A single tryptophan, in a loop near the C-terminus, lies among the helices and strands that form this binding site on bacterial PqqD, the pyrroloquinoline quinone biosynthesis protein. The binder is a nanobody, numbered sequentially along its chain rather than by an antibody scheme. All structures and binding outcomes are predicted from models of the complex, not measured.

Target sequence: MKCLQRNPDIVWRHEKRREQEILKALEGGEDVSDRGSVILIISGMMHQLNLVGGAVWDLCDGSRTLDQIVDEMARDFDVEREILREDVEEFVNDLVERGWLAHV

Starting nanobody: EVQLVESGGGLVQAGGSLRLSCAASGFTLSDNNNYWYRQAPGKEREWVAAITSDDRIGYADSVKGRFTISRDNSKNTVYLQMNSLKPEDTAVYYCNVKRRQGKFLYELYWGQGTQVTVSS

Modelled complex:
């Protein structure tokens, strides 16, 4: 299986202080599905990945297959691995189609 | 095409009031979460207020009791009523909308901002 790599031409940042605020809100029971700390700038548009999307993006450094990414995330998220894999695969396939990720 | 246009900024004396508007075109505001942010010179952009698609409302502590966010769905417009203004409220105020593009992905739209200046 090929590894996943972020397109190196994409400008992005991970705002770790914002991530901590989001995690605190989540612990308090708030719906944080539209909040995230990873911002991509692509063709003049700002795109935000939420907590799950940002975690995937962080792991796409060219060293991990899809299954390896899911295995790492399953240790940190309280969710069934098969459900997580389905969601992550759909997301990765979308970003590969957009040219934001690539198989290497 | 999505557009957000802020208006209603200006110069006002401390203790005064202003009403900001953010008119949207190209999408329905009420389907999304809507935010006001502000940025003073030399400072990071900070959250001020939010109204969610299910009408839940939140404010930063610094503006609670003085600012009121509201939405008029028939005009596709979000408002920020700012009362009891203080010099520290001086900033460029930005309207922000997050449009869902997938389970983990959102597009962020910002207006160009409207200047609010509060003189002592």
């Amino acid at each position: 299986m090929k590894c996943l790599q972020r397109n190196p031409d994409i400008v992005w940042r991970h705002e770790k202080r914002r991530e901590q605020e989001i995690l605190k809100a989540l612990e308090g029971g708030e719906d944080v599905s539209d909040r995230g700390s990873v911002i991509l700038i692509i063709s003049g548009m700002m795109h935000q990945l939420n907590l799950v999307g940002g975690a995937v993006w962080d792991l796409c450094d060219g060293s991990r297959t899809l299954d390896q990414i899911v295995d790492e995330m399953a240790r940190d998220f309280d969710v069934e691995r098969e459900i997580l894999r389905e969601d992550v695969e759909e997301f990765v396939n979308d970003l590969v189609e957009r040219g934001w990720l690539a198989h290497v | 095409e999505v557009q957000l246009v802020e208006s209603g900024g200006g110069l006002v004396q401390a203790g005064g009031s202003l009403r900001l508007s953010c008119a949207a075109s190209g999408f329905t505001l009420s389907d999304n979460n809507n935010y006001w942010y502000r940025q003073a010179p030399g400072k990071e952009r900070e959250w001020v207020a939010a109204i969610t698609s299910d009408d839940r409302i939140g404010y930063a502590d610094s503006v609670k009791g003085r600012f009121t966010i509201s939405r008029d769905n028939s005009k596709n417009t979000v408002y920020l009523q700012m009362n009891s203004l203080k010099p520290e409220d001086t900033a460029v105020y930005y309207c922000n909308v997050k449009r869902r593009q997938g389970k983990f992905l959102y597009e962020l739209y910002w207006g160009q901002g409207t200047q609010v200046t509060v003189s002592s």

Initially, the binder's CDR3 runs alongside a target strand, with Tyr106 and Leu108 pairing backbone to backbone with target Gln48 and Met46. In CDR1, binder Asn33 and Tyr35 hydrogen-bond to target Asp34. Each candidate is built from and compared with the baseline, the best design so far.

## Candidate 1

The CDR3 pair p.Leu105Phe/p.Tyr106Arg ranks far lower than the start. Binder Leu105 originally rests against target Leu49 and Trp100, while Tyr106 lies on target Ser33 and Asp34. Arginine might seem suited to that aspartate, but the model finds no reliable binding arrangement, so neither mutation can be singled out.

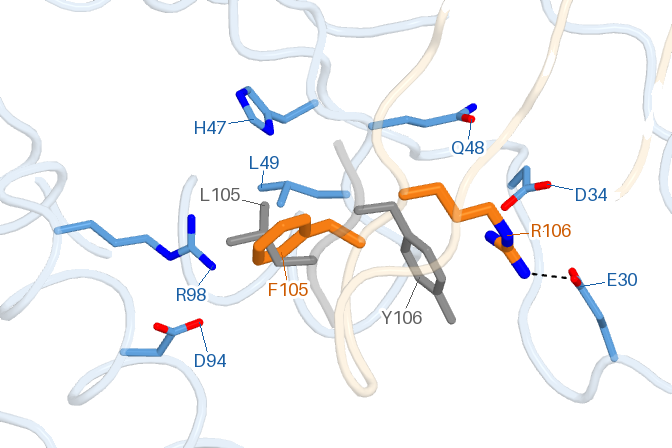
Binder p.Leu105Phe/p.Tyr106Arg near target Asp34, Gln48 and Leu49, with old side chains gray, new ones orange and target residues blue. Here and below, any dashes link polar atoms that lie close in one sampled model; the text goes by what most predictions agree on, which may be fewer bonds.

## Candidate 2

With p.Phe104Val/p.Leu105Asn/p.Glu107Arg, predicted affinity decreases sharply. In the baseline, binder Phe104 covers target Val52, Gly53 and Phe91, and Glu107 touches target His47. The candidate cannot be placed with confidence. Shrinking the ring and making its neighbor polar plausibly removes too much nonpolar surface.

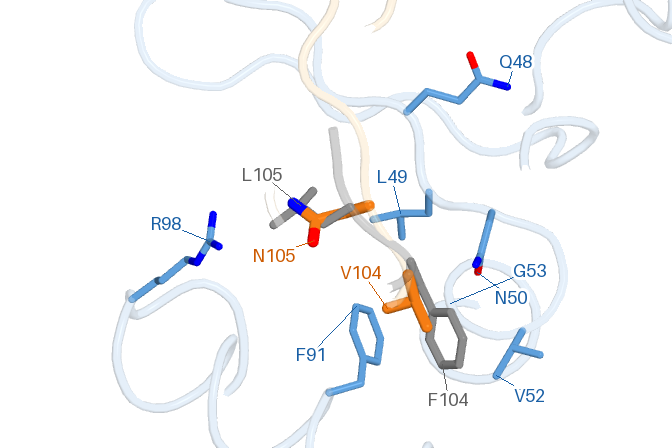
Binder p.Phe104Val/p.Leu105Asn beside target Leu49, Val52, Gly53 and Phe91.

## Candidate 3

The combination p.Phe104Leu/p.Tyr106Phe comes out far behind in the prediction. Though conservative, it removes both the ring facing target Phe91 and the hydroxyl available to bond with the backbone of target Ser33. No dependable pose emerges to show which loss matters more.

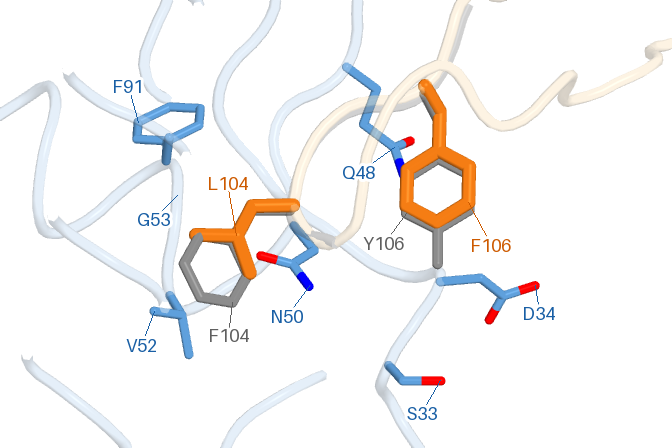
Binder p.Phe104Leu/p.Tyr106Phe with target Ser33, Asp34, Val52 and Phe91.

## Candidate 4

Introducing p.Lys98Asn/p.Phe104Trp/p.Glu107Gln is predicted to stabilize the complex. Binder Trp104 keeps the phenylalanine's contacts, including a backbone hydrogen bond with target Asn50, and also reaches target Val88. Binder Asn98 preserves the bonds to target Asp34 and Gln48 and adds one to Arg35, while binder Gln107 extends to target Met45.

The larger indole may fill the hydrophobic patch between helices more completely, although its contribution is not isolated. All three mutations enter the baseline.

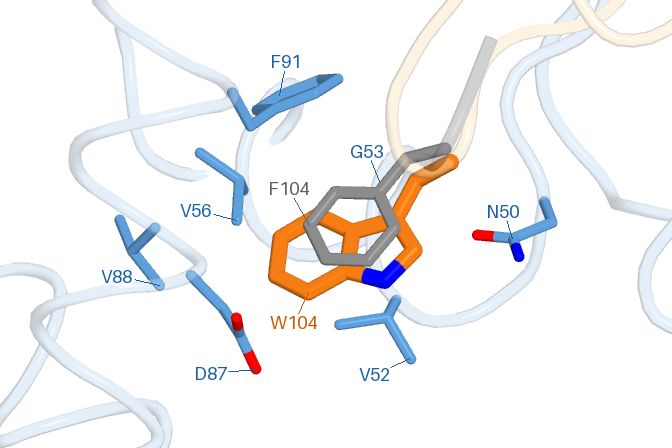
Binder p.Phe104Trp among target Val52, Gly53, Val88 and Phe91.

## Candidate 5

Predicted affinity is essentially unchanged by p.Tyr35Phe/p.Leu105Glu, and the baseline stays. Without its hydroxyl, binder residue 35 loses the bond to target Asp34 and has no lasting contact. Binder Glu105 gives up packing on target Trp100 but gains a hydrogen bond to target His47 and a salt bridge with target Arg98. These gains may offset the losses.

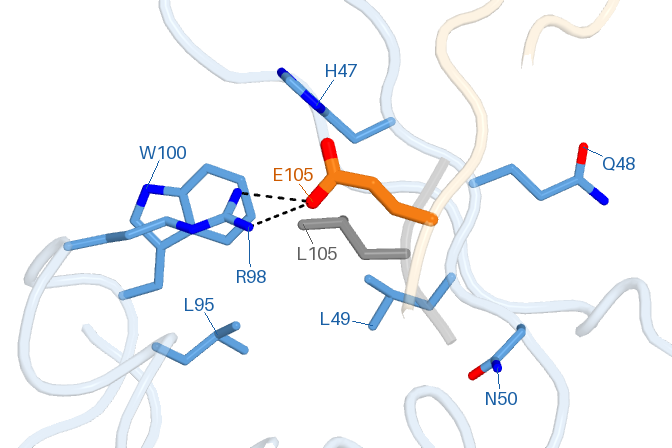
Binder p.Leu105Glu near target His47, Leu49, Arg98 and Trp100.

## Candidate 6

The CDR1 and CDR2 mutations p.Tyr35Trp/p.Ile57Leu/p.Gly58Leu are computed to be unfavorable. Binder Trp35 still bonds to target Asp34 but no longer packs against it or Ile22. The leucines add nothing at positions that only grazed target Ala25 and Leu26, and binder Trp47 and Thr52 lose their packing there. The extra bulk may hold the binder off this helix.

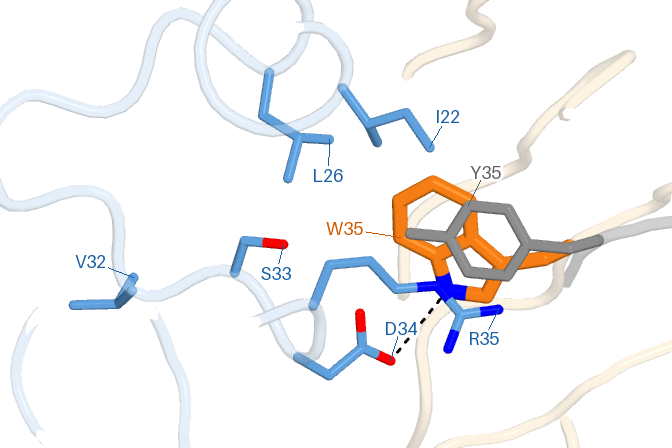
Binder p.Tyr35Trp beside target Ile22, Asp34 and Arg35.

## Candidate 7

The set p.Gly58Thr/p.Trp104Leu/p.Leu105Trp ranks far below the baseline. Binder Leu104 falls short of target Asp87 and Val88, and Thr58 makes no stable contact. Binder Trp105 spreads onto target His47, Phe91 and Leu95 and hydrogen-bonds to Asp94. Its broader reach does not rescue the design, suggesting that a large ring at 105 cannot replace one at 104.

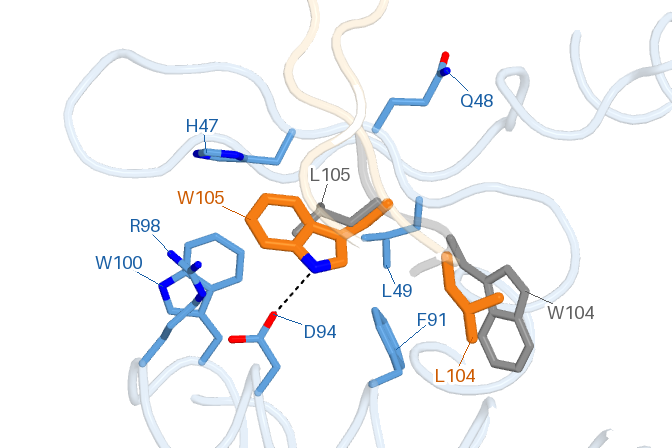
Binder p.Trp104Leu/p.Leu105Trp with target Leu49, Phe91, Asp94 and Trp100.

## Candidate 8

A large destabilization is predicted for p.Thr52Tyr/p.Ile57Trp/p.Leu105Phe. Binder Thr52 and Ile57 lie by target Leu26, and binder Leu105 sits against target Leu49, Arg98 and Trp100. Aromatic rings could crowd either area, but the modeled placement is too uncertain to tell.

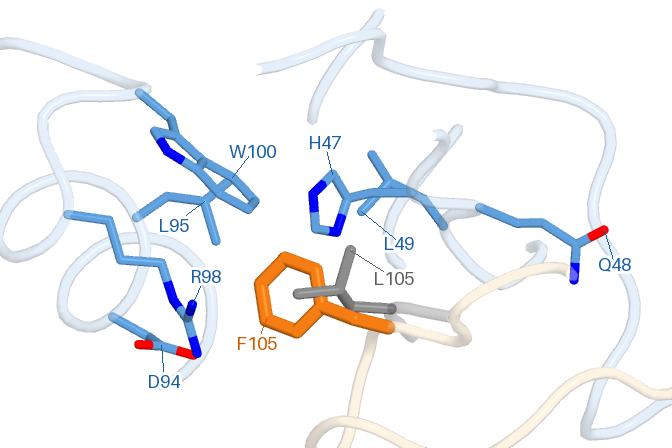
Binder p.Leu105Phe near target Leu49, Arg98 and Trp100.

## Candidate 9

For p.Lys103Arg/p.Tyr106Arg/p.Leu108Asn, the prediction falls far behind the baseline. Binder Lys103 forms salt bridges with target Asp87 and Glu90, and binder Leu108 packs on target Ile39 and Met46. Arginine keeps the charge at 103, but the other mutations remove a ring and a hydrophobic side chain from the paired strand. Without a credible pose, the cause remains unresolved.

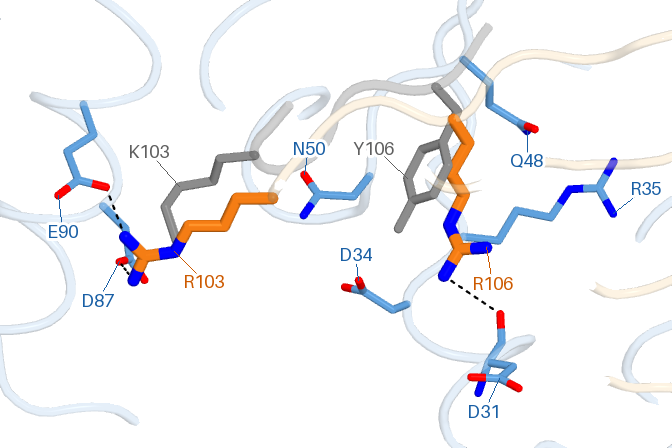
Binder p.Lys103Arg/p.Tyr106Arg with target Asp34, Gln48, Asp87 and Glu90.

## Candidate 10

The pair p.Leu105Ile/p.Tyr106Lys is computed to be strongly unfavorable. Binder Ile105 trades target Leu49 for His47. Binder Lys106 keeps the backbone pairing with target Gln48 but loses Ser33 and Asn50, and forms no salt bridge with Asp34. Binder Asn33 and Tyr35 also lose their bonds to that aspartate. Positive charge appears to be a poor substitute for the tyrosine ring.

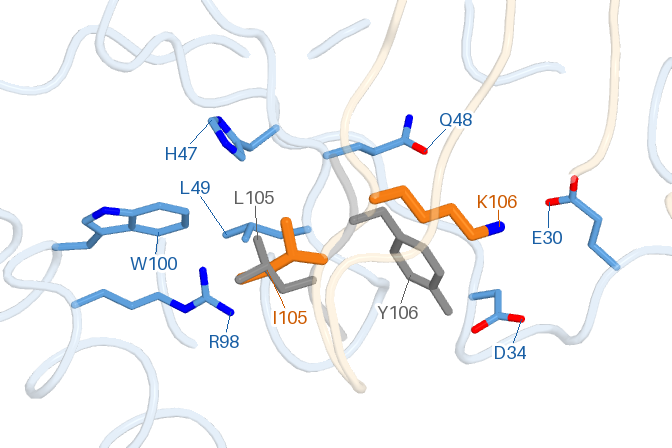
Binder p.Leu105Ile/p.Tyr106Lys beside target Asp34, His47, Gln48 and Leu49.

## Candidate 11

Predicted affinity decreases with p.Lys103Asn/p.Leu108Thr. Binder Asn103 bonds to the backbone of target Asp87, but the salt bridges to Asp87 and Glu90 disappear. Binder Thr108 gains a hydrogen bond to target Gln48 while losing packing on Ile39, His47 and Gln48. The new bonds seem not to repay the lost charge pairing and nonpolar contact.

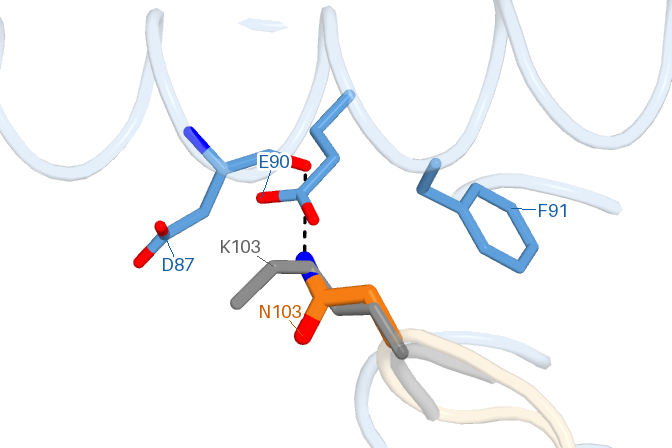
Binder p.Lys103Asn facing target Asp87, Glu90 and Phe91.

## Candidate 12

The mutations p.Arg56Gln/p.Leu108Met rank level with the baseline and are not kept. Binder residue 56, in CDR2, loses its contact with target Gly29. Binder Met108 preserves the backbone pairing and the packing on target Ile39, Met46 and Gln48, though not His47. Another long nonpolar side chain appears acceptable here.

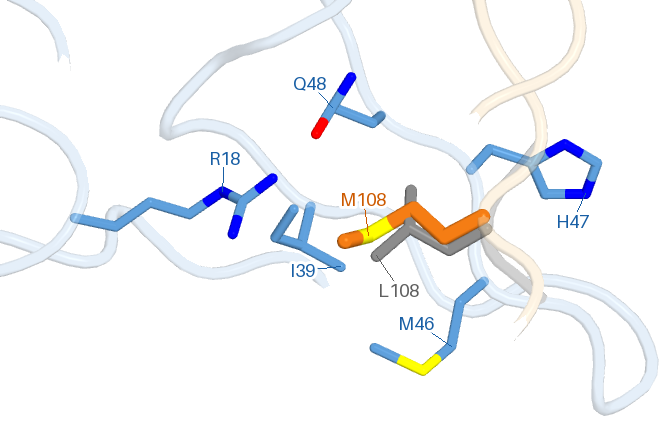
Binder p.Leu108Met against target Ile39, Met46 and Gln48.

## Candidate 13

The design carrying p.Arg56Asn/p.Asn96Gln comes out ahead in the prediction. Binder Asn56 touches target Gly29 as the arginine did. In CDR3, binder Gln96 only brushes target Arg35, and both it and binder Asn98 lose their hydrogen bonds to that residue. These contacts do not explain the gain. Both mutations are carried forward.

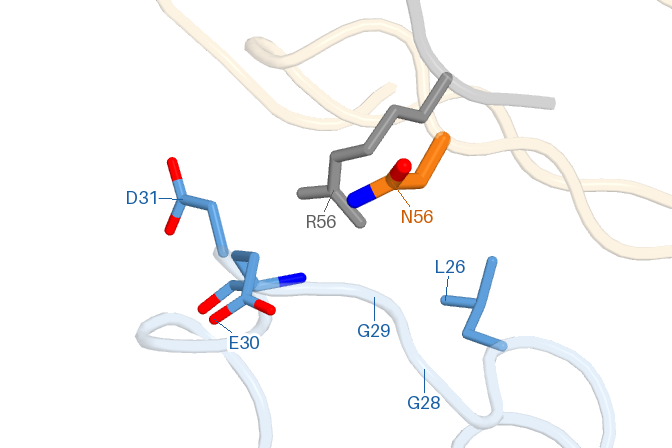
Binder p.Arg56Asn near target Leu26, Gly29 and Glu30.

## Candidate 14

Adding p.Tyr106Ala/p.Gln107Arg is predicted to destabilize the complex severely. Alanine removes the ring that covers target Ser33, Asp34 and Asn50, while arginine brings a long, charged side chain to the position facing target Met45 and His47. Either could disturb the strand pairing, and the model settles on no trustworthy arrangement.

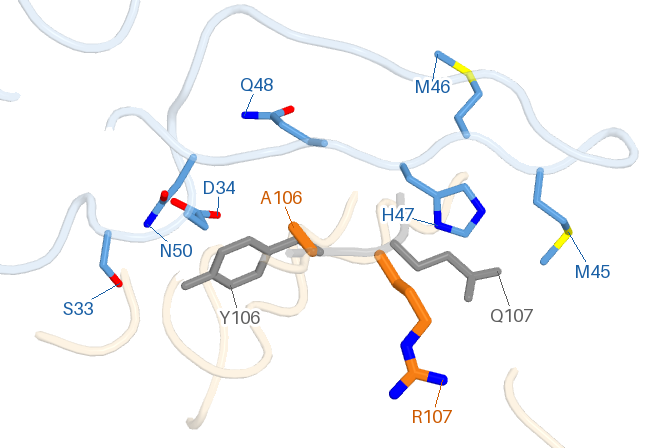
Binder p.Tyr106Ala/p.Gln107Arg, laid onto the baseline's pose, with target Ser33, Asp34, Met45 and His47.

## Candidate 15

With p.Asn33Ser/p.Gln101Asn/p.Gln107Ser, predicted affinity increases. Binder Ser107 replaces packing on target Met45 and His47 with a hydrogen bond to His47. Binder Asn101 gives up its own bond to that histidine but keeps a backbone bond to target Arg98. Binder Ser33 largely withdraws from target Asp31 and Asp34.

Elsewhere, binder Asn98 switches from the backbone of target Asp34 to its side chain, and binder Tyr109 regains target Met45. Shorter side chains may let their neighbors settle better, but no mutation can be credited alone. All three join the baseline.

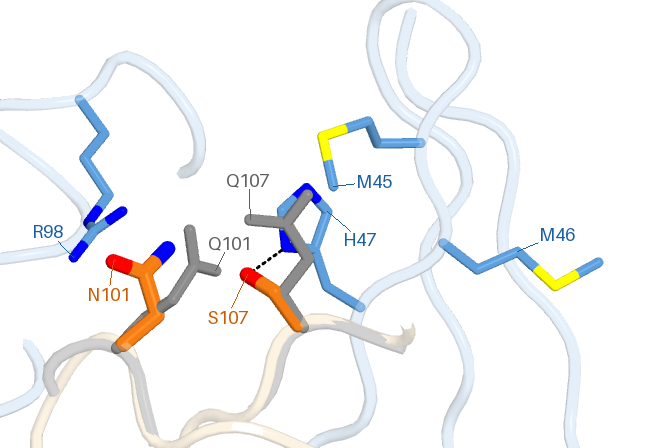
Binder p.Gln101Asn/p.Gln107Ser beside target Met45, His47 and Arg98.

## Candidate 16

The pair p.Asn56Gln/p.Tyr106His is computed to be roughly neutral, leaving the baseline in place. Binder Gln56 loses the asparagine's hydrogen bond to the backbone of target Leu26. Binder His106 retains only the backbone pairing with target Gln48. New bonds from binder Ser33 and Ser53 to target Asp31 may compensate, and the tie shows that tyrosine is not strictly required at 106.

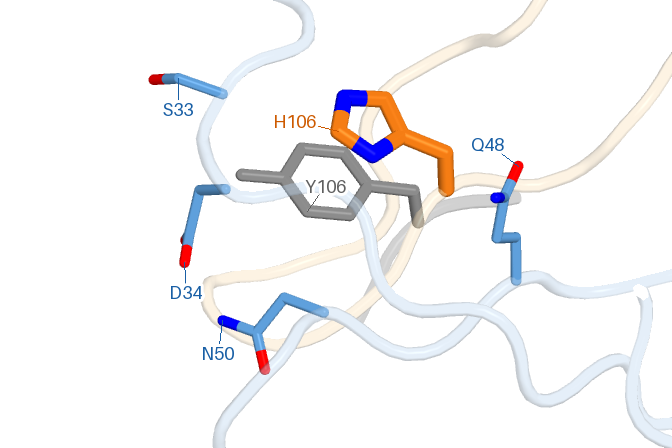
Binder p.Tyr106His with target Ser33, Asp34 and Gln48.

## Candidate 17

The combination p.Tyr35His/p.Lys103Met/p.Leu108Thr ranks much lower. Binder Met103 packs where lysine did but cannot form salt bridges with target Asp87 and Glu90. Binder Thr108 again trades packing for a bond to target Gln48, and His35 keeps the bond to target Asp34 but not Arg35. Binder framework contacts with target Arg18, Glu21 and Ile22 also disappear. As in candidate 11, the lost charge and the smaller residue 108 are plausible but inseparable causes.

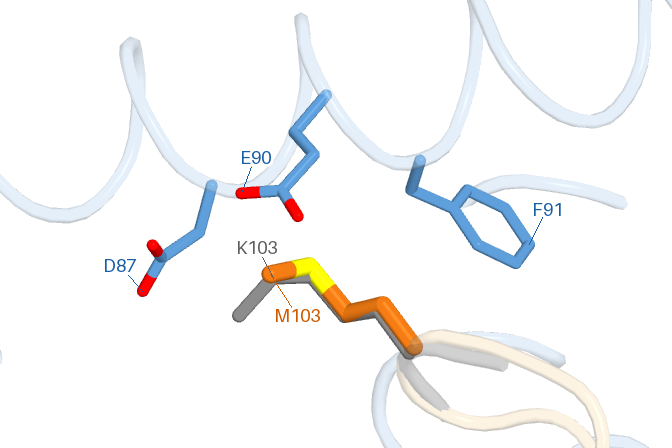
Binder p.Lys103Met facing target Asp87, Glu90 and Phe91.

## Candidate 18

Predicted affinity drops steeply with p.Tyr35Pro/p.Gly102Asn/p.Leu105Met. Binder Pro35 cannot donate a hydrogen bond, and the links to target Asp34 and Arg35 vanish. Binder Met105 keeps target Leu49 and Trp100 and adds His47, while Asn102, like the glycine, scarcely reaches the target. The binder shifts, losing framework packing on target Arg18, Glu21 and Ala25. Since phenylalanine at 35 is tolerated in candidate 5, a lost ring or a distorted backbone may matter more than the missing hydroxyl.

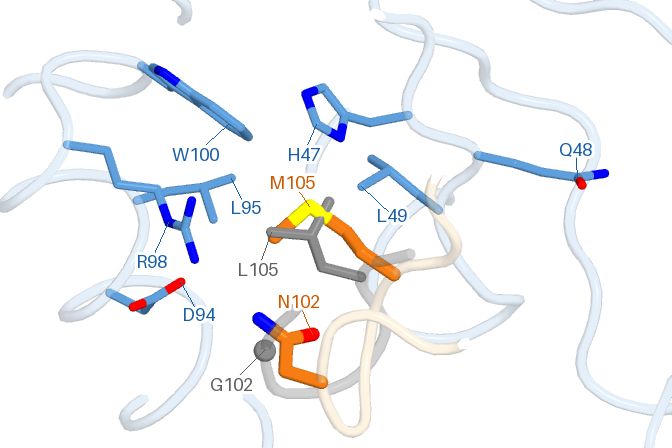
Binder p.Gly102Asn/p.Leu105Met near target His47, Leu49, Asp94 and Trp100.

## What the predictions favor

Candidate 15 is the best design overall. It ranks far higher than the start, has a confidently modeled interface and carries p.Asn33Ser/p.Arg56Asn/p.Asn96Gln/p.Lys98Asn/p.Gln101Asn/p.Phe104Trp/p.Glu107Ser.

Final nanobody: EVQLVESGGGLVQAGGSLRLSCAASGFTLSDNSNYWYRQAPGKEREWVAAITSDDNIGYADSVKGRFTISRDNSKNTVYLQMNSLKPEDTAVYYCQVNRRNGKWLYSLYWGQGTQVTVSS

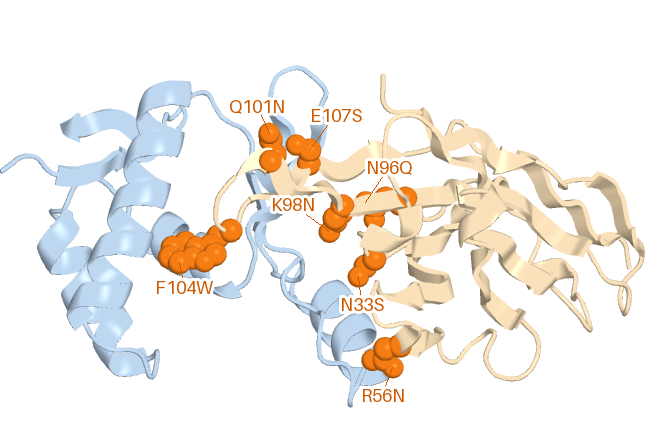
The final complex, with the target pale blue, the binder pale orange and side chains that differ from the start as orange spheres.

The predictions favor a CDR3 that pairs its backbone with target Met46, Gln48 and Asn50. Along it, they favor lysine at binder position 103 for target Asp87 and Glu90, and a large aromatic at 104 for target Val52, Val88 and Phe91. Leucine suits 105, against target Leu49 and Trp100, although glutamate is tolerated in one combination. Tyrosine, or possibly histidine, fits 106. A neutral polar residue suits 107, beside target His47, and leucine or methionine suits 108.

Around this core, the best design offers Tyr35 and Asn98 to target Asp34, and uses framework Tyr37 and Trp47 and its CDR2 to cover the helix from target Arg18 to Leu26.

Because every candidate combines mutations, the warnings are inferences. The predictions disfavor designs with an aliphatic residue at binder position 104, an aromatic at 105, a positive charge at 106 or 107, a neutral residue at 103, a small polar residue at 108, proline at 35 or added bulk at 52, 57 and 58.